# Supplementary Note: Side-Chain Chemistry at an Antibody Interface with Ribosomal Protein bL9

The target is the large ribosomal subunit protein bL9 from Candidatus Moranbacteria, possibly a single domain of it. The site poses a mixed chemical problem: greasy side chains lie close to acidic, basic and neutral polar ones. A binder must cover the first without stranding the second. The binder here is an antibody Fv, with one heavy and one light variable domain.

All structures and outcomes below are computed, not measured; they are what a structure prediction model expects, and real binding may differ.

Target sequence: MKVILLEDVAKLGKAGEVKEVRNGYGFNFLLPAGLAEFATPAGIKQSERVIAKRQKELETVATDAKTKAVALAGKTVTVKMKAENGKLFGSVGREEIAAAMSAMGIEADAESITIDKPFKELGTFPVEAKLGHGVKAAFQVTIEAA

Starting design, heavy then light chain: VH: EVQLQESGPSLVKPSQTLSLTCSVTGDAVSIGNVSWIRKFPGNKLEYMGYIRLFGSIGYHPSLKSRISITRDTSKNQHYLQLSSVTTEDTATYYCANTLFDYWGEGTLVTVSA VL: DIVLTQSPATLSVTPGDSVSLSCRASQSVNNLLHWYQQKSHESPRLLIKYASESVSGIPSRFSGSGSGTDFTLSINSVETEDFGMYFCQQIGNFPSTFGGGTKLEIK

Predicted complex (target, then binder):
Amino acid sequence: MKVILLEDVAKLGKAGEVKEVRNGYGFNFLLPAGLAEFATPAGIKQSERVIAKRQKELETVATDAKTKAVALAGKTVTVKMKAENGKLFGSVGREEIAAAMSAMGIEADAESITIDKPFKELGTFPVEAKLGHGVKAAFQVTIEAA
Amino acid sequence: EVQLQESGPSLVKPSQTLSLTCSVTGDAVSIGNVSWIRKFPGNKLEYMGYIRLFGSIGYHPSLKSRISITRDTSKNQHYLQLSSVTTEDTATYYCANTLFDYWGEGTLVTVSA
Amino acid sequence: DIVLTQSPATLSVTPGDSVSLSCRASQSVNNLLHWYQQKSHESPRLLIKYASESVSGIPSRFSGSGSGTDFTLSINSVETEDFGMYFCQQIGNFPSTFGGGTKLEIK
Repeated sequence: MKVILLEDVAKLGKAGEVKEVRNGYGFNFLLPAGLAEFATPAGIKQSERVIAKRQKELETVATDAKTKAVALAGKTVTVKMKAENGKLFGSVGREEIAAAMSAMGIEADAESITIDKPFKELGTFPVEAKLGHGVKAAFQVTIEAA
Repeated sequence: EVQLQESGPSLVKPSQTLSLTCSVTGDAVSIGNVSWIRKFPGNKLEYMGYIRLFGSIGYHPSLKSRISITRDTSKNQHYLQLSSVTTEDTATYYCANTLFDYWGEGTLVTVSA
Repeated sequence: DIVLTQSPATLSVTPGDSVSLSCRASQSVNNLLHWYQQKSHESPRLLIKYASESVSGIPSRFSGSGSGTDFTLSINSVETEDFGMYFCQQIGNFPSTFGGGTKLEIK
């Protein structure tokens, strides 16, 4: 029987795809579980629109990520922290860097920032951000005494 | 990945129409398959109905004369309307995805004079 | 509508005990049954899907078994965070229906 997937189904396909499946699998699992519906000509046409819309949304997110990467690449993000004799009283980690990026109008989760270990000294250090969908930006973090 | 949030009035008078909104974040597929469930006082859960990715709709037979499920795909919002409410419609209302692995926080609606 | 009967209605246990919760359907739902936990002031949390399949992020002490009309949720070595309500849901026949719930409480 031919069905259109309503959800991503492991080892079968992605939502919107038309699949040929065994009748028992379709009637006793996919249809009752709400994972698929019968493939009608109207449903197939609508599935193409959903697939196209999903692809356009992915392209928009990738374009937004690239725009953020261009805005950030080669820039310096400044973090001010209490220090004495060139040493920080604490450390600068992903959360502090993400907050400073947000102050520049670049939204990024702390988890998207790649550093080996928290910084404990004043200075300028290279840092990388993963901005989504394989888009990355290399930038610098300058830690200054407050 | 998928977040759902119910919103609407917390108090509705008998005989009026209860109207709720479910705002969904996620990809085009995740936002297209939504179910409505309510929980009565005393921990009784009732499945109310669904709308699927390509627009098919199903309603619980006991609600069919009073319920409407619609959506606005441009706003990523789903709407529940329940007409001619009584105090027996007092419940916490949830929206969830078709896989039921993502639920909204729920919103308590009290039907009282 | 398919009626799901959960038993017992209340189960009082000491942390560390192993327990089983029953859900019986009025007619066969094959394996199309889900289990949920719901704590006070929270939304339902999916524990087990399709009678016995694990759900990402759910502790391995939760397991499900059964098919057709008789289903069991097992909790091996109950922890203090496990207290709350447990519901079964059938999705095999429209409209979907829920059981009346089992309350798991500390003794």

Residues are numbered sequentially along each chain. In the starting model, heavy Phe54, in the second heavy-chain loop, packs against target Ile4, Leu6, Gln46, Ser47 and Val50. Heavy Asp27 forms a salt bridge with target Arg54, and the light chain covers target Phe29, Pro32 and Ala33. Each variant is compared with the reference, the best design so far, which at first is this starting design.

## Heavy Arg52Tyr

This mutation sits in the second heavy-chain loop. The variant scores below the reference, which is kept. Arg52 packs on target Leu6; Tyr52 does too, and also reaches Gly34 and Glu37. Nearby, the heavy Leu53 backbone gains a hydrogen bond to target Gln46, and heavy Phe54 gains packing and a backbone hydrogen bond at Glu37. However, heavy Asp27 loses its salt bridge with Arg54, and heavy Asn33 loses its hydrogen bonds to Glu7 and the Leu6 backbone. These polar losses may outweigh the gains.

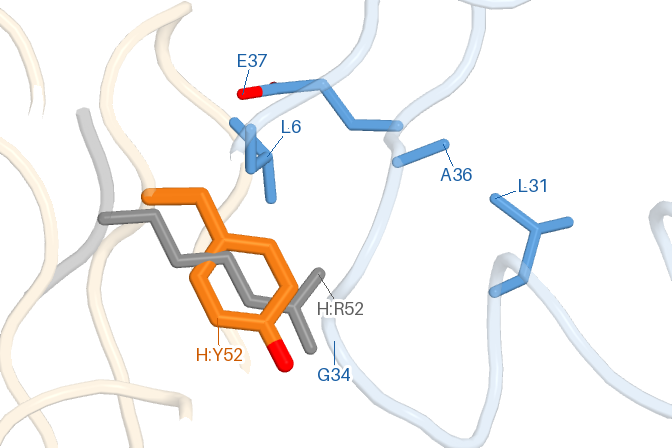
Heavy Arg52Tyr, with the old side chain in gray, the new one in orange and target residues including Leu6, Gly34 and Glu37 in blue. Each close-up shows one of several predicted models, with close polar atoms joined by dashes; a bond that most other predictions lack is treated as absent in the text.

## Heavy Phe54Tyr

Here a single hydroxyl group is added to the ring at heavy position 54. The modelled interaction gets much weaker, and the reference is unchanged. Phe54 packs against target Ile4, Leu6, Val50, Gln46 and Ser47, whereas the model cannot place the variant with confidence. A likely reason is that the added polar group suits this largely greasy contact poorly.

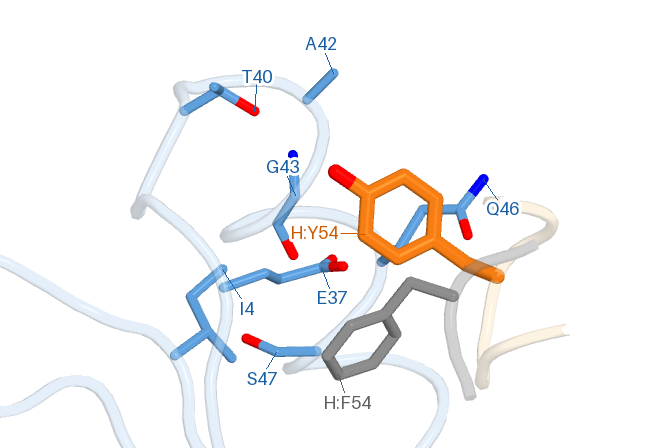
Heavy Phe54Tyr laid onto the reference pose, near target Ile4, Gln46 and Ser47.

## Heavy Asn33Thr

Position 33 lies in the first heavy-chain loop. This variant scores far below the reference and is not carried forward. The Asn33 side chain hydrogen-bonds to target Glu7 and to the backbone of Leu6; with Thr33, no reliable set of contacts emerges. Threonine is shorter and lacks the amide group, so it probably cannot replace both bonds.

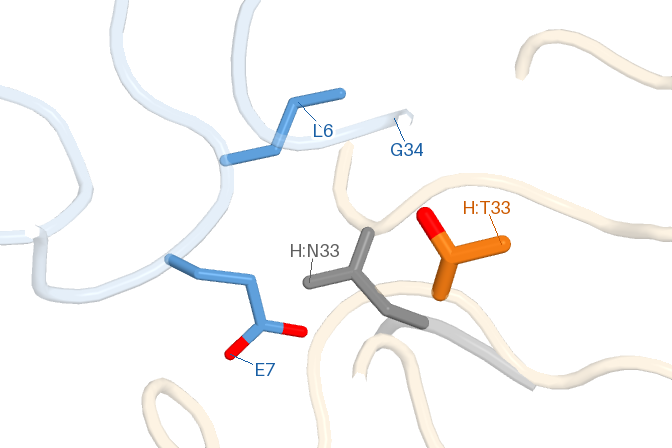
Heavy Asn33Thr laid onto the reference pose, near target Leu6, Glu7 and Gly34.

## Heavy Ser56Glu / Heavy Leu99Tyr / Light Ile91Val

Three mutations are made together, two in the heavy chain and one in the light. The combination is predicted to be far worse, so the reference stands. Before the change, heavy Ser56 hydrogen-bonds to target Glu37, heavy Leu99 packs on Glu7, and light Ile91 packs on Ala33. The variant's binding mode is left unresolved. Glu56 would bring a negative charge towards the acidic Glu37, a plausible problem, but the three effects cannot be separated.

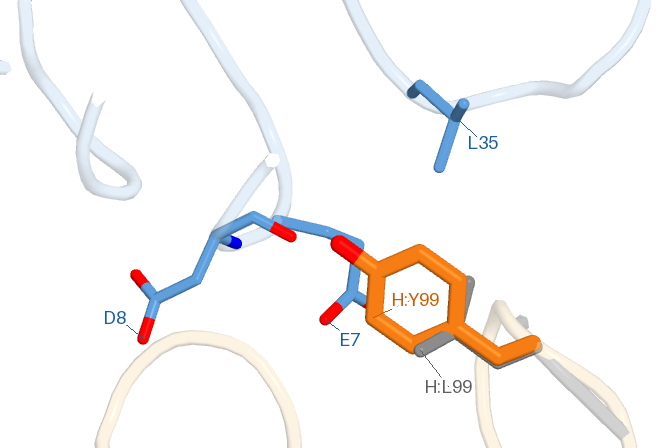
Heavy Leu99Tyr laid onto the reference pose, near target Glu7, Asp8 and Leu35.

## Heavy Asn33Arg

The same asparagine is now replaced by a long, positively charged residue. The modelled interaction again gets much weaker, and Asn33 remains in the reference. Its hydrogen bonds to target Glu7 and the Leu6 backbone have no dependable counterpart in the variant. Opposite charge might seem to favor arginine beside Glu7; its greater bulk may be what counts against it.

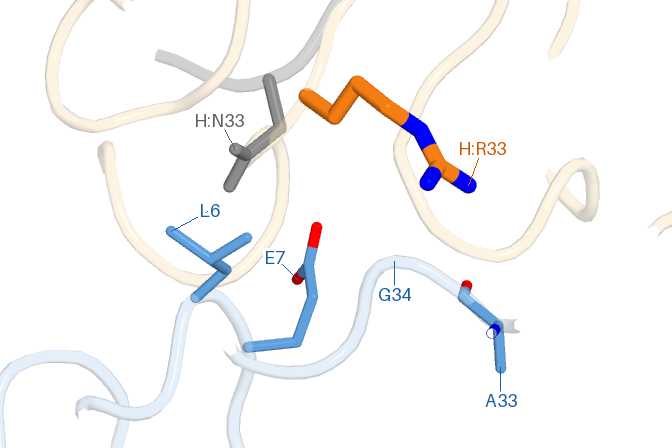
Heavy Asn33Arg laid onto the reference pose, near target Leu6, Glu7, Ala33 and Gly34.

## Heavy Thr98Leu / Light Leu32Met / Light Tyr50Phe

One mutation falls in the third heavy-chain loop and two in the light chain. Together they score far below the reference, which does not change. In the reference, heavy Thr98 packs on target Gly34, light Leu32 on Phe29 and Pro32, and light Tyr50 on Phe29. All three replacements are greasy, and the contacts do not explain so large a drop. Nor can it be assigned to any one of them.

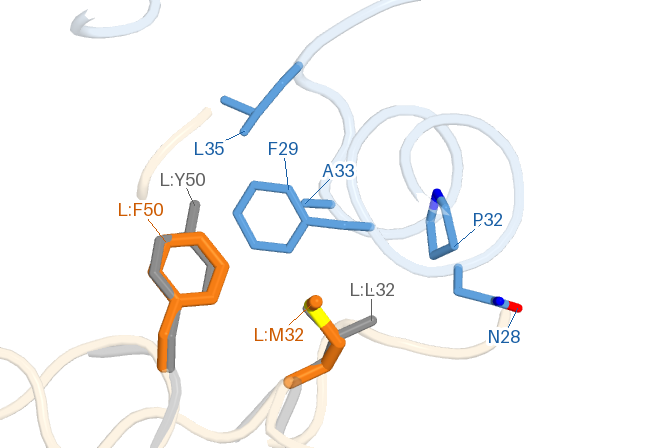
Light Leu32Met and Tyr50Phe laid onto the reference pose, near target Phe29, Pro32 and Ala33.

## Heavy Phe54Asn

Heavy position 54 now receives a small polar side chain in place of the aromatic ring. The variant is predicted to be far worse, and Phe54 is retained. The reference ring covers target Ile4, Leu6 and Val50 as well as Gln46 and Ser47, and the model finds no trustworthy arrangement for Asn54. Asparagine probably offers too little greasy surface here.

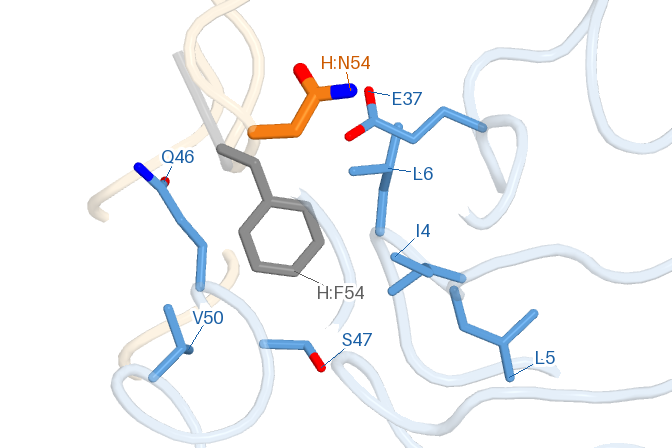
Heavy Phe54Asn laid onto the reference pose, near target Ile4, Leu6, Gln46 and Val50.

## Heavy Val29Ile / Heavy Arg52Ile / Heavy Leu53Val

These three heavy-chain mutations span the first and second loops. The combined variant scores far below the reference and is set aside. Val29 packs on target Ala15 and Arg54, Arg52 on Leu6, and Leu53 on Leu6 and Val50. With the variant's pose uncertain, the cause stays open: any one change, or their combination, could be responsible.

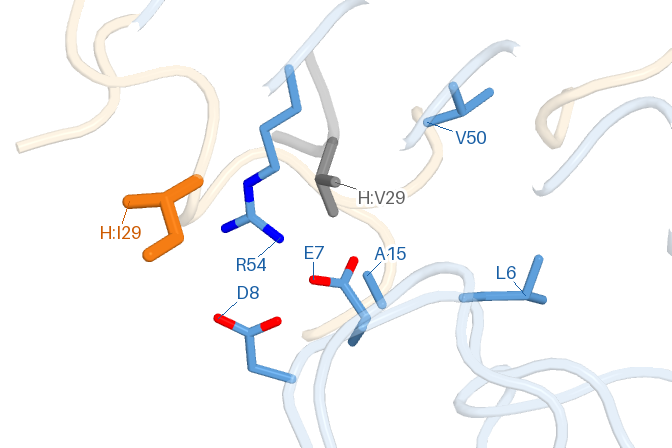
Heavy Val29Ile laid onto the reference pose, near target Ala15, Val50 and Arg54.

## Light Leu32Asn

This mutation places a polar amide in the first light-chain loop. The modelled interaction gets much weaker, leaving the reference as it was. Leu32 packs on target Phe29 and Pro32, both greasy; the contacts of Asn32 cannot be read with confidence. The mismatch in polarity is a reasonable explanation.

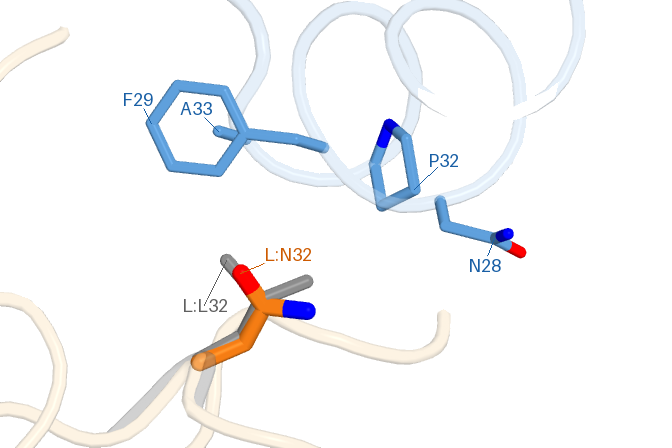
Light Leu32Asn laid onto the reference pose, near target Asn28, Phe29 and Pro32.

## Heavy Val29Ile / Heavy Arg52Tyr / Heavy Thr98His

Three heavy-chain mutations are combined, one in each loop. The modelled interaction gets stronger, and this variant becomes the new reference, carrying all three. Ile29 packs on target Ala15 and Val50 rather than Ala15 and Arg54. Tyr52 keeps the contact with Leu6. His98 exchanges Gly34 for Leu6 and adds a hydrogen bond to Glu7. The backbones of heavy Leu53 and Phe54 now hydrogen-bond to Glu37, on which Phe54 also packs.

The Asp27 salt bridge and both Asn33 hydrogen bonds disappear, just as they do with Arg52Tyr alone, so their loss does not rule out a better score. The new bond from His98 to Glu7 may compensate, though the mutations are not tested separately.

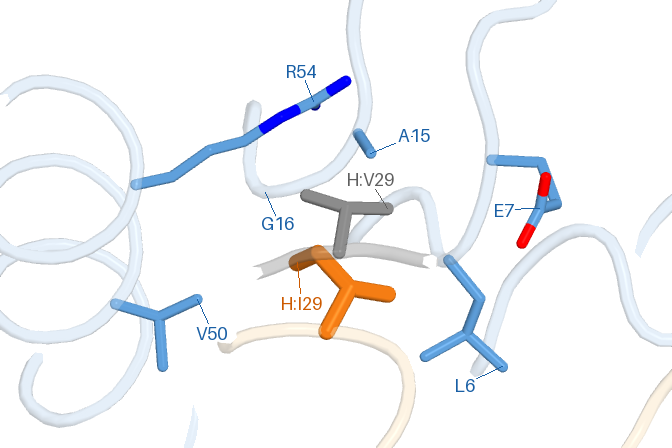
Heavy Val29Ile, near target Leu6, Ala15, Val50 and Arg54.

## Heavy His98Ser

The histidine in the third heavy-chain loop gives way to a small hydroxyl-bearing residue. This variant scores far below the reference, so His98 stays. His98 packs on target Leu6 and hydrogen-bonds to Glu7, while Ser98 yields no well-defined interface. Serine is polar but much smaller, and probably cannot do both jobs.

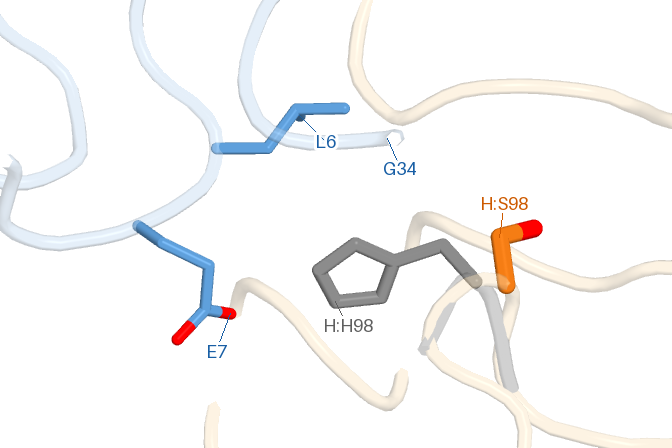
Heavy His98Ser laid onto the reference pose, near target Leu6, Glu7 and Gly34.

## Heavy Leu53Arg

A greasy side chain in the second heavy-chain loop becomes long and positively charged. The variant scores above the reference and replaces it. Leu53 packs on target Val50; Arg53 gives this up but hydrogen-bonds to Gln46, and the backbone hydrogen bond to Glu37 remains. Elsewhere, heavy Ala28 loses its contacts with target Lys53 and Glu57, and heavy Phe54 no longer touches Val50. The polar partner gained at Gln46 may be worth more than these losses.

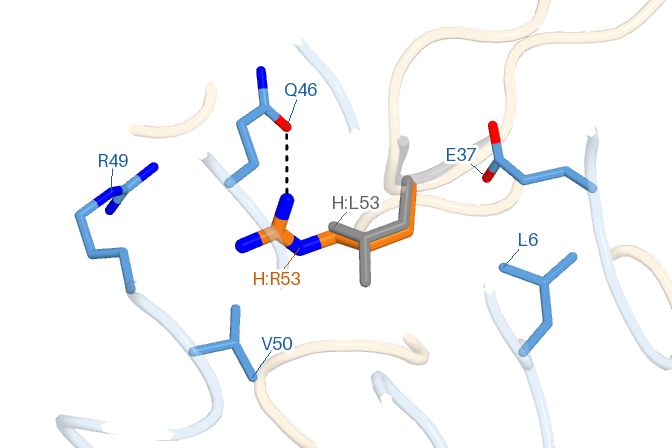
Heavy Leu53Arg, near target Glu37, Gln46 and Val50.

## Heavy Leu99Phe

Heavy position 99, in the third loop, receives an aromatic ring. The modelled interaction gets much weaker, and Leu99 is kept. In the reference it packs on target Glu7; Phe99 leads to no pose that can be trusted. The ring is bulkier than leucine, and may not be accommodated.

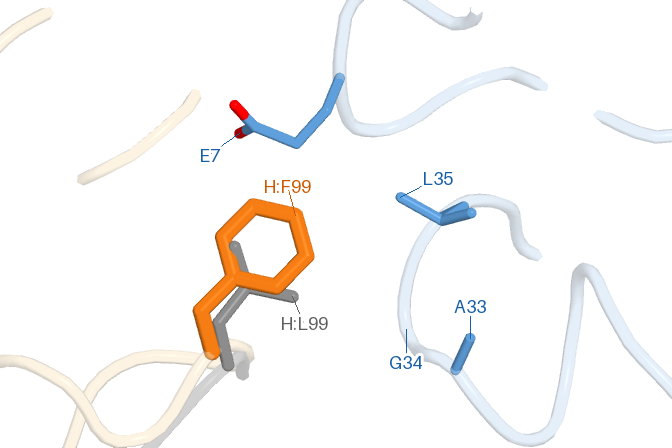
Heavy Leu99Phe, near target Glu7, Gly34 and Leu35.

## Heavy Phe54Gly / Heavy Leu99Ile / Light Tyr50His

Two heavy-chain mutations join one in the light chain. The result is predicted to be far worse than the reference, which holds. There, heavy Phe54 packs on target Ile4, Leu6, Gly16, Glu37, Gln46 and Ser47, heavy Leu99 packs on Glu7, and light Tyr50 packs on Ala33 and hydrogen-bonds to its backbone. None of this can be followed reliably in the variant. Gly54 has no side chain with which to replace the ring, a likely contributor, but the shares of the three are unknown.

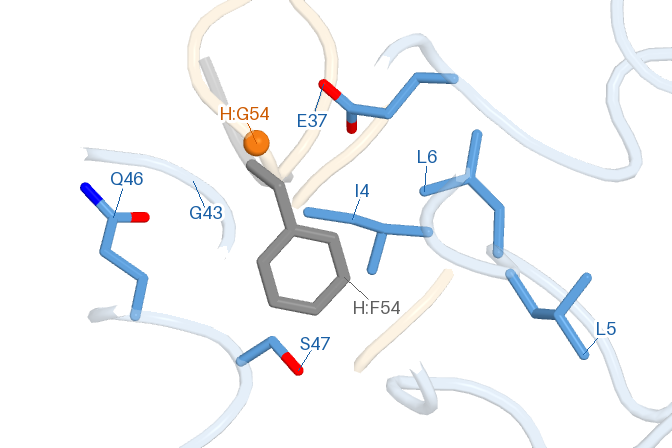
Heavy Phe54Gly laid onto the reference pose, near target Ile4, Leu6, Glu37 and Gln46.

## Heavy Tyr52Leu

The tyrosine at heavy position 52 is exchanged for a smaller, wholly greasy residue. The variant scores far below the reference, and Tyr52 is retained. Tyr52 packs on target Leu6 and Glu37, but no secure contacts are modelled for Leu52. Leucine could still suit Leu6; without a ring or hydroxyl, it is probably a poorer neighbor for Glu37.

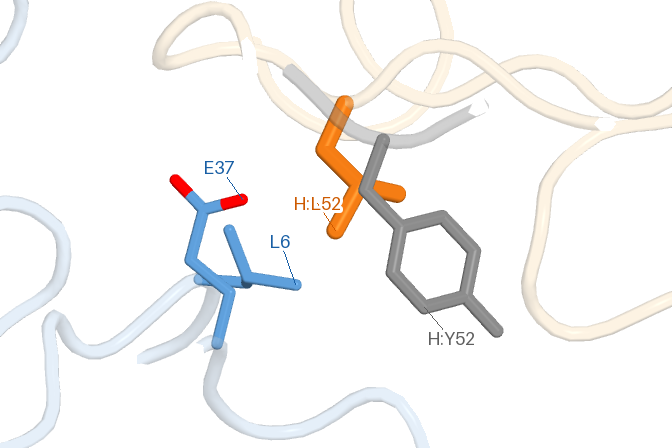
Heavy Tyr52Leu, near target Leu6 and Glu37.

## The Final Design

The best design overall is the variant with Leu53Arg added to Val29Ile, Arg52Tyr and Thr98His, all in the heavy chain. It scores far above the starting design, with moderate confidence in its predicted interface.

Final design, heavy then light chain: VH: EVQLQESGPSLVKPSQTLSLTCSVTGDAISIGNVSWIRKFPGNKLEYMGYIYRFGSIGYHPSLKSRISITRDTSKNQHYLQLSSVTTEDTATYYCANHLFDYWGEGTLVTVSA VL: DIVLTQSPATLSVTPGDSVSLSCRASQSVNNLLHWYQQKSHESPRLLIKYASESVSGIPSRFSGSGSGTDFTLSINSVETEDFGMYFCQQIGNFPSTFGGGTKLEIK

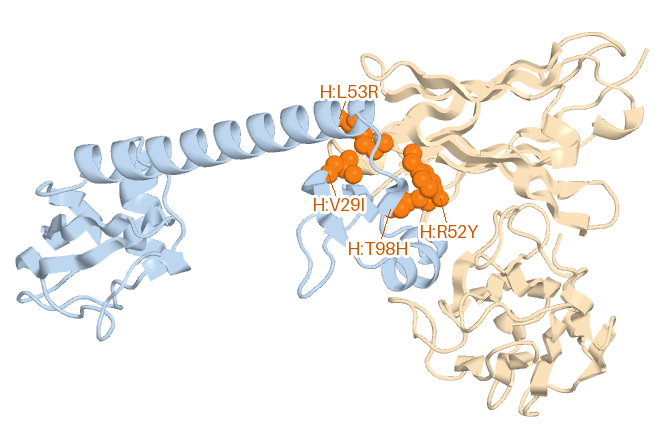
The whole final complex, with the target in pale blue, the binder in pale orange and the side chains that differ from the start as orange spheres.

## What This Target Wants from a Binder

The predictions favor a phenylalanine at heavy position 54 above all. It covers target Ile4 and Leu6 and reaches Gln46 and Ser47; tyrosine and asparagine each fail there alone, and glycine fails in company. Beside it, arginine at heavy 53 suits Gln46, while the backbone of this loop serves Glu37.

Heavy 98 calls for a side chain that can both pack on Leu6 and hydrogen-bond to Glu7, as histidine does and serine apparently does not. Tyrosine at heavy 52 depends on its setting: it scores lower alone in the starting design, yet belongs to the improved combination, where leucine cannot replace it. Isoleucine at heavy 29 appears in both a weaker and a stronger combination, so its own value is unsettled.

Leucine is favored at heavy 99, where phenylalanine is predicted to be much worse. Asparagine is best left at heavy 33, although its hydrogen bonds vanish in the improved designs and its role there is unclear. In the light chain, a greasy residue at position 32 suits Pro32 and its neighbors better than asparagine. Light Tyr50 and Ile91 and heavy Ser56 are changed only in combinations, so keeping them is the cautious choice rather than a proven need.

The main things to avoid are polar groups against the greasy patch and, more tentatively, added negative charge near Glu37.